# Nanobody mutations against Fe2+ transport system protein A

An arginine on a loop, set among largely hydrophobic strand and helix residues, is the most distinctive residue of this site on Fe2+ transport system protein A from Bacillota. The binder is a 119-residue nanobody, numbered sequentially rather than by an antibody scheme. All structures, and all judgments of whether binding rises, falls or holds, are computed rather than measured.

Target sequence: MINLNNISVGKFVKVNELSASGMLRERMLALGLTRGAKIEVIRKGPSGDPTVYNIRGAMIALRNEEASLISVDE

Starting nanobody: QVQLQESGGGLVQAGGSLRLSCAASERLLSLVFTGWYRQAPGKEREFVATISSGGSTDYADSVKGRFTISRDNAKNTVYLQMNSLKPEDTAVYYCAAAGDGRWIIEFYWGQGTQVTVSS

Predicted starting complex, target first:
């Protein structure tokens, strides 16, 4: 069980749990970050942050702090 | 809300060059980064190049040394100079931008411009 921010570019993972709370959690759920959702790590930003992910077919940019709140299974 | 409009696509022979342009509805310096993705028929969109608000660039390995991203901040326009084109570069090229967001940064897309490279 690893946090999403530690997954290398080009890998696919599936969402396990969200440790986010409040409005951030609600936004993550609305974007489809639910258990079993498929995520591909697309590219880190030129300065290393934010990182672009493909979340269930949609491209989303997450900062490291946000991605660290998403646990995933490889 | 960021609107992006691409232009400059077309048909070109292998070894040729094209320059794509992307006009943004906002100042480029207000965006986290802008860049280019592409999608070949039956494939997922893939990363091509980005340029950050600070001017840092990044490229997919498959285009390094052949493609150059640049910008004109006064015109709110990002460019992709594509040299030494190959048939595998054939795709719809999309301009993309990461907007400024409080928690989750929204990702915006243009309409796409077709690039076809014939052998």
């Amino acid at each position: 069980m690893i946090n999403l921010n530690n997954i290398s570019v080009g890998k696919f993972v599936k969402v396990n749990e969200l440790s986010a709370s409040g409005m951030l959690r609600e936004r993550m759920l609305a974007l489809g970050l639910t258990r079993g959702a498929k995520i591909e790590v697309i590219r880190k930003g030129p300065s290393g942050d934010p990182t672009v992910y493909n979340i269930r077919g949609a491209m989303i940019a997450l900062r490291n702090e946000e991605a660290s709140l998403i646990s995933v299974d490889e | 809300q960021v609107q992006l409009q691409e232009s400059g696509g077309g048909l070109v022979q292998a070894g040729g060059s094209l320059r794509l342009s992307c006009a943004a509805s906002e100042r480029l310096l207000s965006l986290v980064f802008t860049g280019w993705y592409r999608q070949a028929p039956g494939k997922e969109r893939e990363f091509v190049a980005t340029i950050s608000s600070g001017g840092s660039t990044d490229y997919a390995d498959s285009v390094k040394g052949r493609f150059t991203i640049s910008r004109d901040n006064a015109k709110n326009t990002v460019y992709l100079q594509m040299n030494s084109l190959k048939p595998e570069d054939t795709a719809v090229y999309y301009c993309a931008a990461a907007g400024d967001g409080r928690w989750i940064i929204e990702f915006y897309w243009g309409q796409g411009t077709q690039v076809t490279v014939s052998s």

Each mutant is made from, and compared with, the best design so far, called the incumbent.

Mutant 1. W103Y makes a CDR3 aromatic smaller. The starting design has no reliable placement on the target, so W103 has no assignable partners. Predicted affinity is about the same, and the mutation is dropped. Y103 rests against target L24 and makes a backbone hydrogen bond to target R63, without evident benefit.

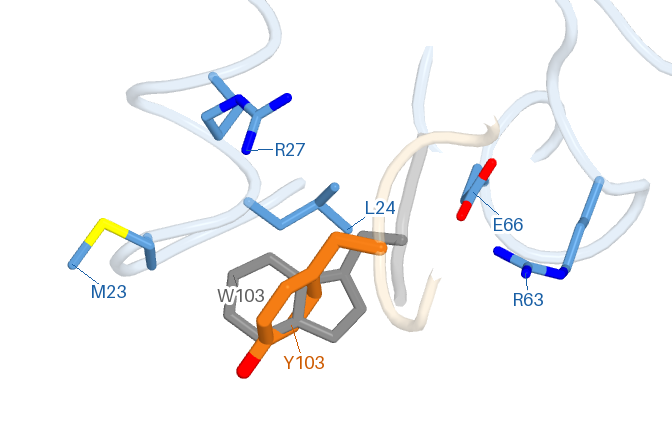
W103Y is shown with the old side chain in gray, the new one in orange, and target M23, L24, R27, R63 and E66 in blue. The close-ups each come from a single predicted structure, whose polar contacts are dashed; the text follows the consensus of the predictions, so the two can differ.

Mutant 2. S56T adds a methyl group to a CDR2 serine whose partners are likewise unknown. Computed binding is essentially unchanged, and the starting design stays. The nanobody still cannot be placed with confidence.

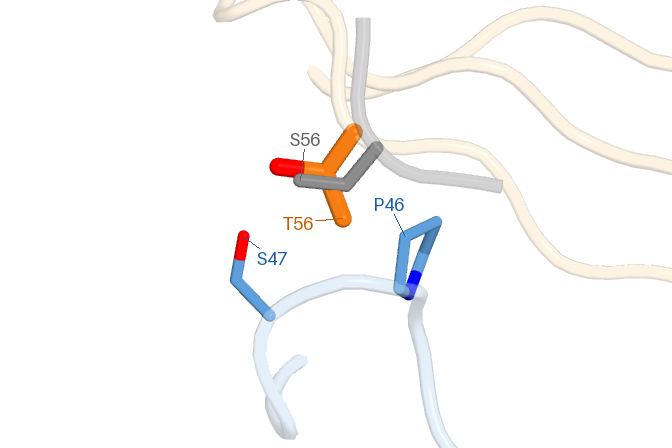
S56T is shown with target P46 and S47.

Mutant 3. G99K puts a long, positive side chain on a CDR3 glycine with no assignable contacts. Predicted affinity increases greatly, and this mutant becomes the incumbent. The complex now has a defined arrangement, yet K99 makes no lasting contact with the target, so its contacts do not explain the gain. Replacing a flexible glycine may restrict CDR3 to a useful shape.

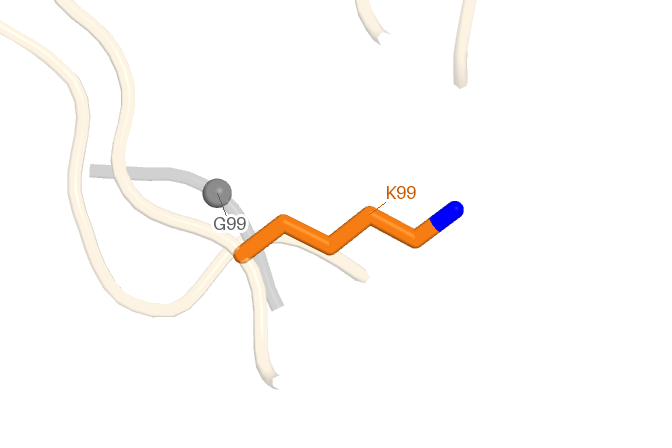
G99K is shown with no target residue near enough to draw.

Mutant 4. L29S replaces a CDR1 leucine that has no consistent target partner. Computed binding holds roughly level, and L29 stays. The serine finds no partner either, which probably explains the tolerance.

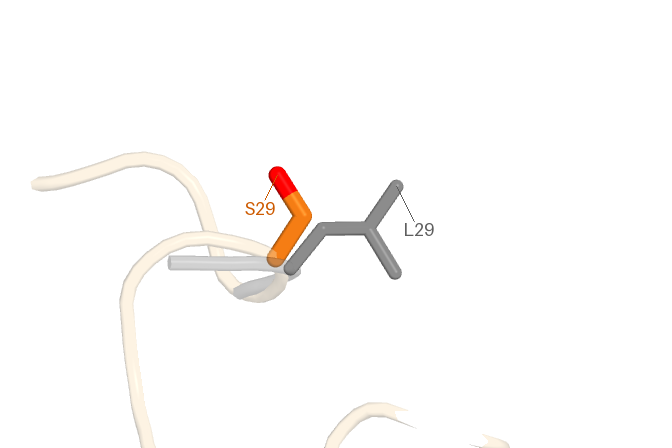
L29S is shown with no target residue in drawing range.

Mutant 5. V32I+W103G enlarges a CDR1 valine lying against target P50 and removes the CDR3 ring that meets target M23 and R27. The pair is predicted to weaken binding sharply and is discarded. I32 keeps P50, but G103 only grazes target R63 and E66. Binder F33 loses target A61 and binder F107 loses target I60, although binder E44 gains a hydrogen bond to target N54 and binder I104 reaches target L24. Losing the ring is the likelier cause, but neither mutation is tested alone.

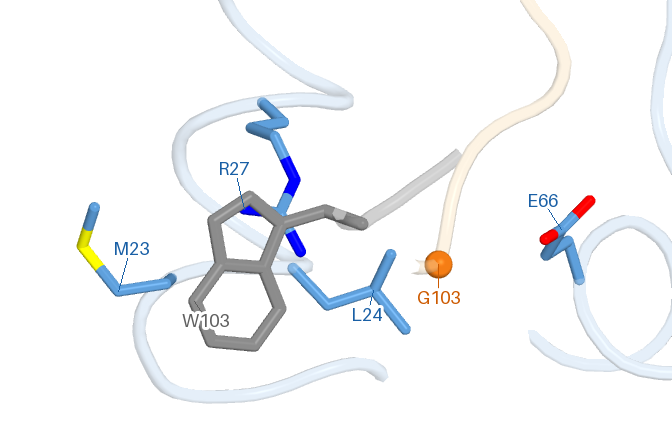
W103G is shown with target M23, L24, R27 and E66.

Mutant 6. S53G removes a CDR2 side chain that makes no persistent target contact. Predicted affinity hardly moves, and the incumbent stands. The glycine is equally unengaged, suggesting that the hydroxyl contributes little.

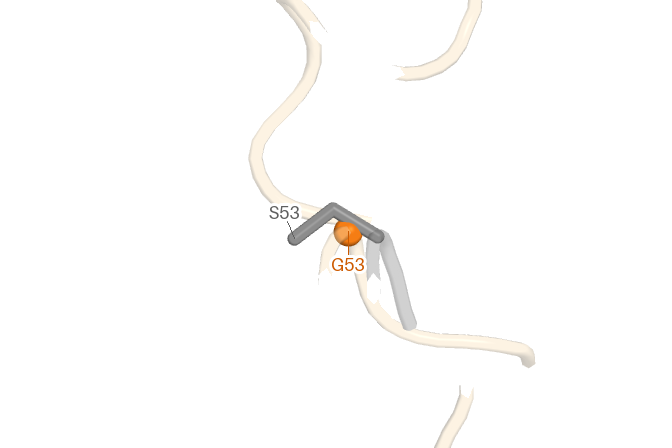
S53G is shown with no target residue close enough to include.

Mutant 7. W103Y+I104L changes two CDR3 neighbors: W103 lies against target M23 and R27, and I104 against target L31. Computed binding goes up, and both mutations are carried forward. Y103 keeps the same partners, while L104 trades L31 for target L24, R27, M28 and E66. Leucine branches farther from the backbone than isoleucine, which may seat it better against this helical surface. W103Y alone is neutral in mutant 1, but that design lacks K99, so the credit here stays with the pair.

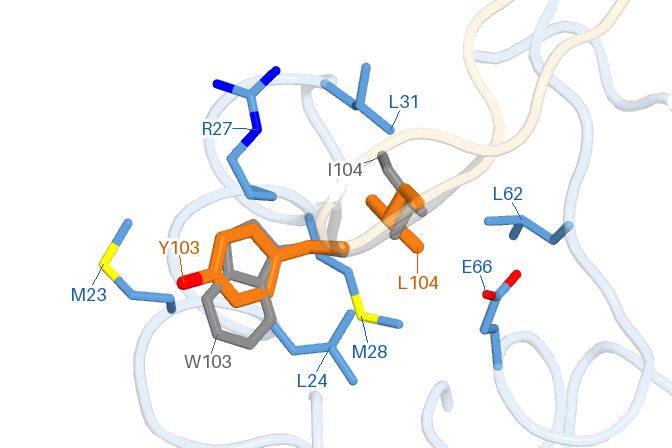
W103Y+I104L is shown with target M23, L24, R27, M28, L31, L62 and E66.

Mutant 8. L104F places an aromatic ring where leucine meets target L24, R27, M28 and E66. Predicted affinity decreases steeply, so L104 stays. F104 keeps those partners and adds target L31 and L62, but binder F33 loses target A61 and binder F107 loses target I60. The larger ring may prop the nanobody away from the strand, gaining local contact at the expense of the overall fit.

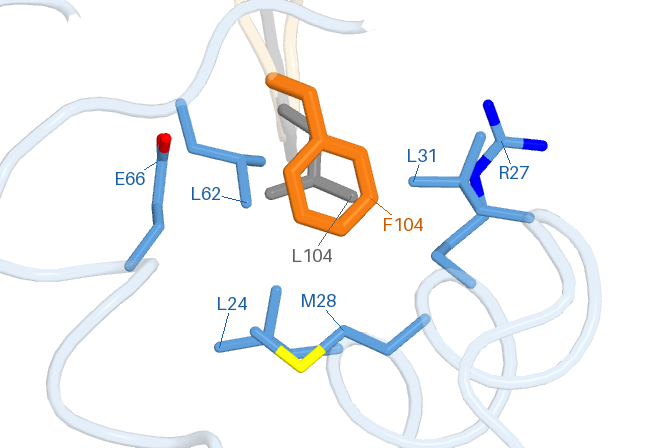
L104F is shown with target L24, R27, M28, L31, L62 and E66.

Mutant 9. F33N puts a small amide in place of the CDR1 ring covering target P50, V52 and A61. Computed binding goes down a long way, and F33 is retained. N33 only brushes target A58 and I60, and the nanobody shifts: binder Y37, L104 and F107 lose target M59, M28 and I60, respectively. The phenyl ring probably anchors the interface on a nonpolar patch that asparagine cannot cover.

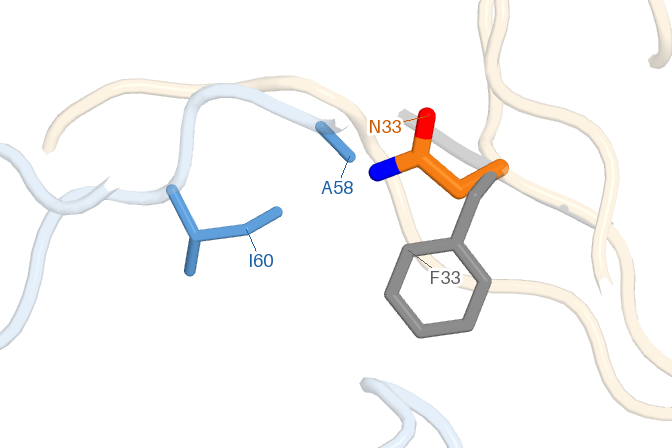
F33N is shown with target A58 and I60, with the old binder laid onto the new pose.

Mutant 10. I105W enlarges a CDR3 residue seated against target P50, A61 and R63. It is predicted to weaken binding severely and is not kept. No dependable arrangement of the complex remains, perhaps because an indole is too large for the space isoleucine fills.

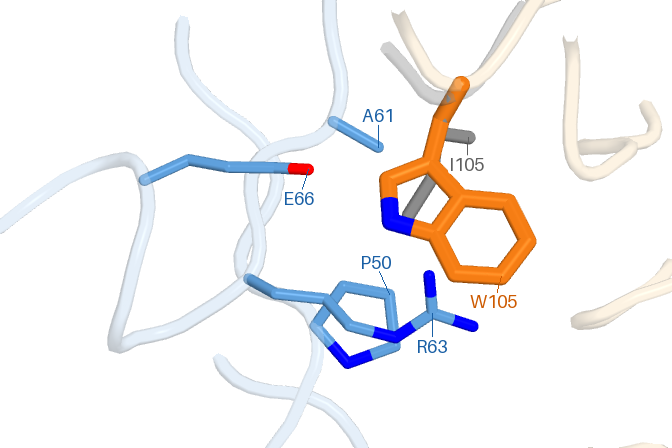
I105W is shown with target P50, A61, R63 and E66, with the mutant laid onto the earlier design's pose.

Mutant 11. D100E lengthens the CDR3 acid that forms a salt bridge with target R63. Predicted affinity decreases greatly, and D100 stays. E100 still forms the bridge, so the contacts do not account for the loss. The extra methylene may make the pairing more costly for the loop to hold.

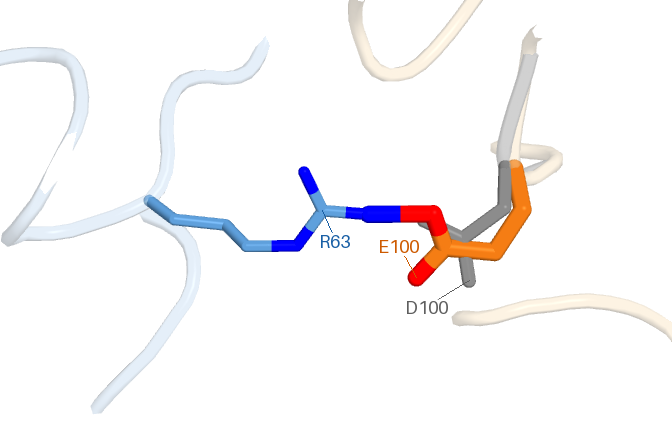
D100E is shown with target R63.

Mutant 12. I105P+F107M alters two CDR3 residues: I105 touches target P50, A61 and R63, and F107 covers target V52, M59, I60 and A61. Computed binding goes down sharply, and the pair is dropped. The nanobody can no longer be placed reliably. Proline restricts the backbone and could distort the loop, though this mutant alone cannot separate the two mutations.

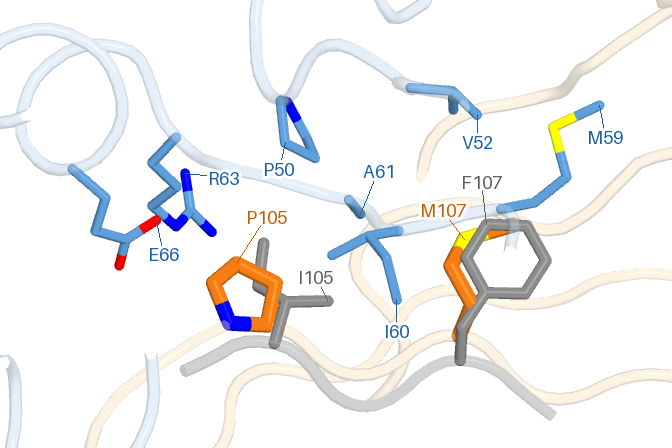
I105P+F107M is shown with target P50, V52, M59, I60, A61, R63 and E66.

Mutant 13. D100Y exchanges the acid paired with target R63 for a neutral aromatic. It is predicted to weaken binding greatly, and the incumbent stands. Y100 lies against R63 and binder Y103 gains a backbone hydrogen bond to it, but the salt bridge is gone. Together with D100E, this suggests that the position needs both negative charge and short reach.

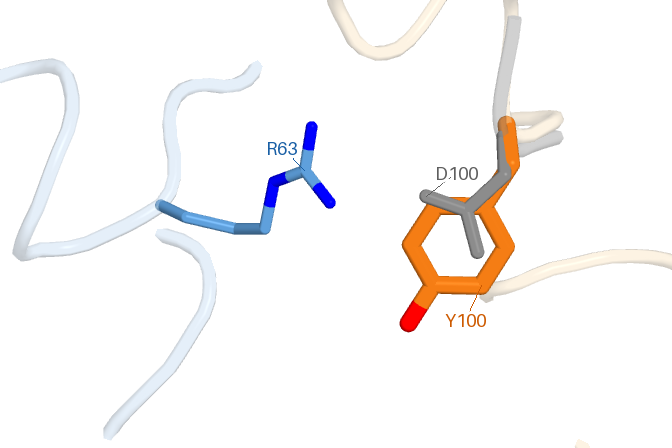
D100Y is shown with target R63.

Mutant 14. F107S substitutes a small polar residue for the ring on target V52, M59, I60 and A61. Predicted affinity decreases by a wide margin, and the serine is rejected. The nanobody sits differently, with S107 against target R27. Serine probably offers too little nonpolar surface to hold the strands.

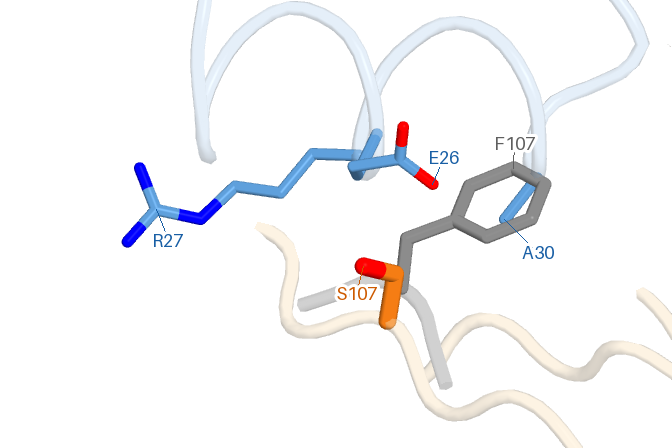
F107S is shown with target E26, R27 and A30, with the old binder laid onto the new pose.

Mutant 15. F107M replaces the same ring, on target V52, M59, I60 and A61, with a flexible thioether chain. It is predicted to strengthen binding and joins the incumbent. M107 gives up V52 but keeps the other partners. Unlike serine, methionine remains hydrophobic, and it may follow the strand more easily than a rigid ring. This also points to I105P as the damaging mutation in mutant 12.

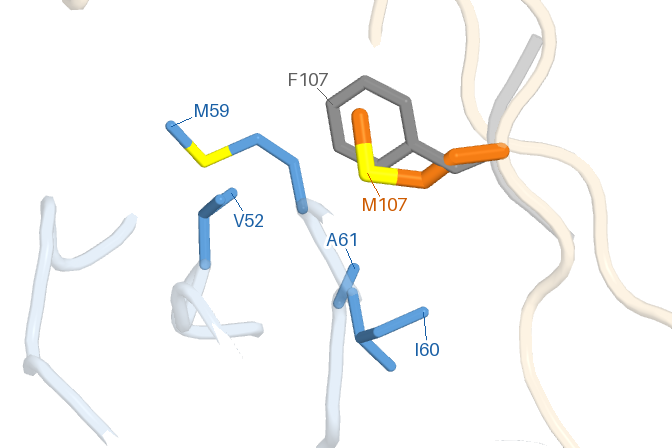
F107M is shown with target V52, M59, I60 and A61.

Mutant 16. Y103R brings a positive charge to the position resting on target M23 and R27. Computed binding goes down, and Y103 stays. R103 touches the same residues, so no lost partner explains the decline. Repulsion from R27 is plausible, and an aromatic face may suit both target side chains better.

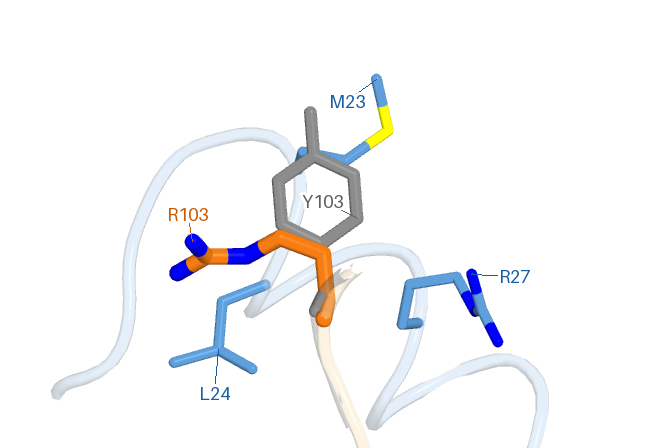
Y103R is shown with target M23, L24 and R27.

Mutant 17. T57V+I105V changes a CDR2 threonine that skims target P46 and shortens the isoleucine on target P50, A61 and R63. Predicted affinity decreases, and neither mutation is kept. V57 still skims P46, while V105 no longer reaches P50. Binder F33 loses target A61, although binder S52 gains target P46 and binder M107 gains target V52. Valine at 105 may leave a small gap.

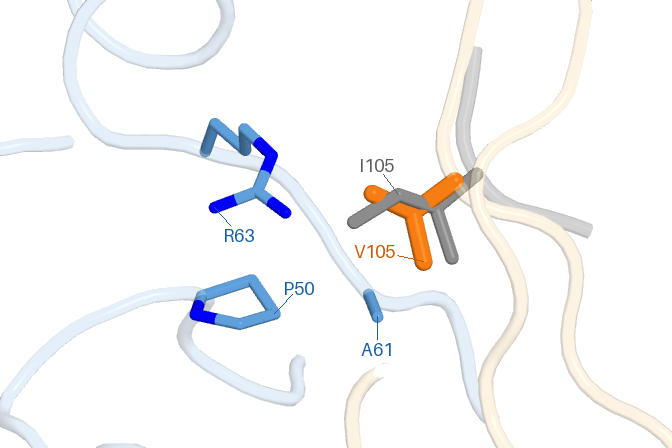
I105V is shown with target P50, A61 and R63.

Mutant 18. Y59W+I105V enlarges a CDR2 aromatic that has a backbone hydrogen bond to target R43, and again trims the isoleucine on target P50, A61 and R63. The pair is predicted to weaken binding and is set aside. W59 preserves the hydrogen bond, V105 loses P50, and the other contacts change as in mutant 17. The repeated pattern implicates I105V, although it is never tested alone.

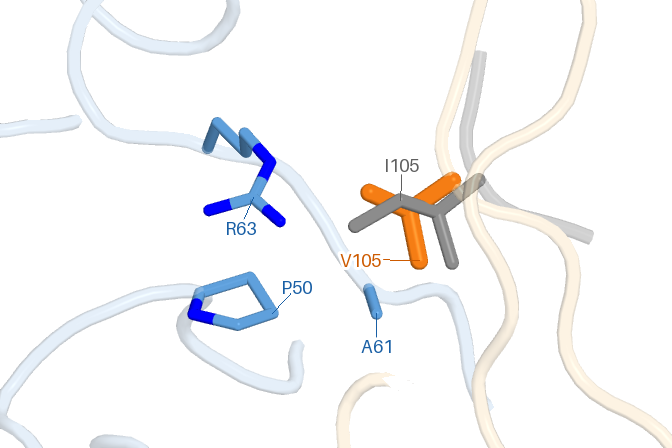
I105V in this mutant is shown with target P50, A61 and R63.

Mutant 19. S56K puts lysine on a CDR2 position that now lies against target P46. Computed binding stays about level, and S56 remains. K56 keeps the contact, and its charged tip presumably finds nothing to pair with.

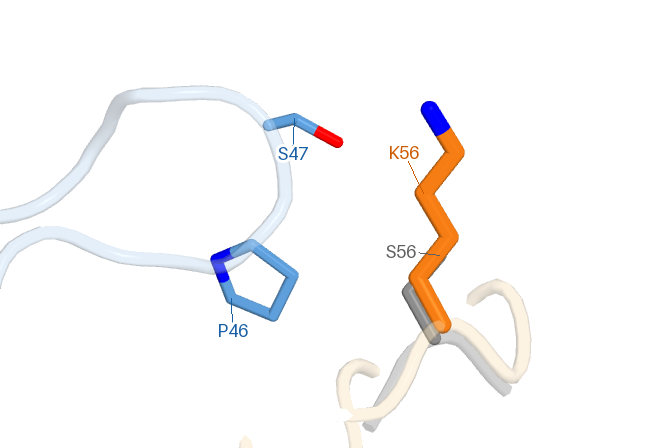
S56K is shown with target P46 and S47.

The best design is mutant 15, carrying G99K+W103Y+I104L+F107M. Its predicted affinity is far above that of the start, and its interface is modelled with confidence.

Final nanobody: QVQLQESGGGLVQAGGSLRLSCAASERLLSLVFTGWYRQAPGKEREFVATISSGGSTDYADSVKGRFTISRDNAKNTVYLQMNSLKPEDTAVYYCAAAKDGRYLIEMYWGQGTQVTVSS

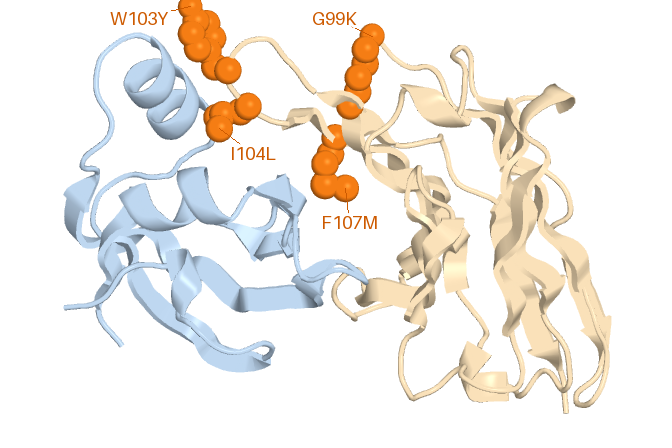
The final complex is shown with the target in pale blue, the binder in pale orange, and side chains that differ from the start as orange spheres.

The predictions favor a closely fitted hydrophobic center. Binder F33 supplies a ring over target P50, V52 and A61, binder I105 a medium aliphatic chain against target P50, A61 and R63, and binder M107 a flexible nonpolar chain along target M59, I60 and A61. On the helical side, they favor a neutral aromatic at binder 103 against target M23 and R27, and leucine at 104 against target L24, R27, M28 and E66. Aspartate at binder 100 is the preferred partner for target R63, and lysine is favored over glycine at 99, possibly for loop shape.

Around this center, binder Y37 and W109 meet target M59, and binder D58 forms a salt bridge with target R43, though no mutant tests these residues. Binder positions 29, 53 and 56 tolerate the substitutions tried. The predictions argue against small polar residues at 33 or 107, bulky rings at 104 or 105, arginine at 103, and a longer acid or a neutral ring at 100. On the weaker evidence of paired mutations, they also disfavor glycine at 103 and proline or valine at 105.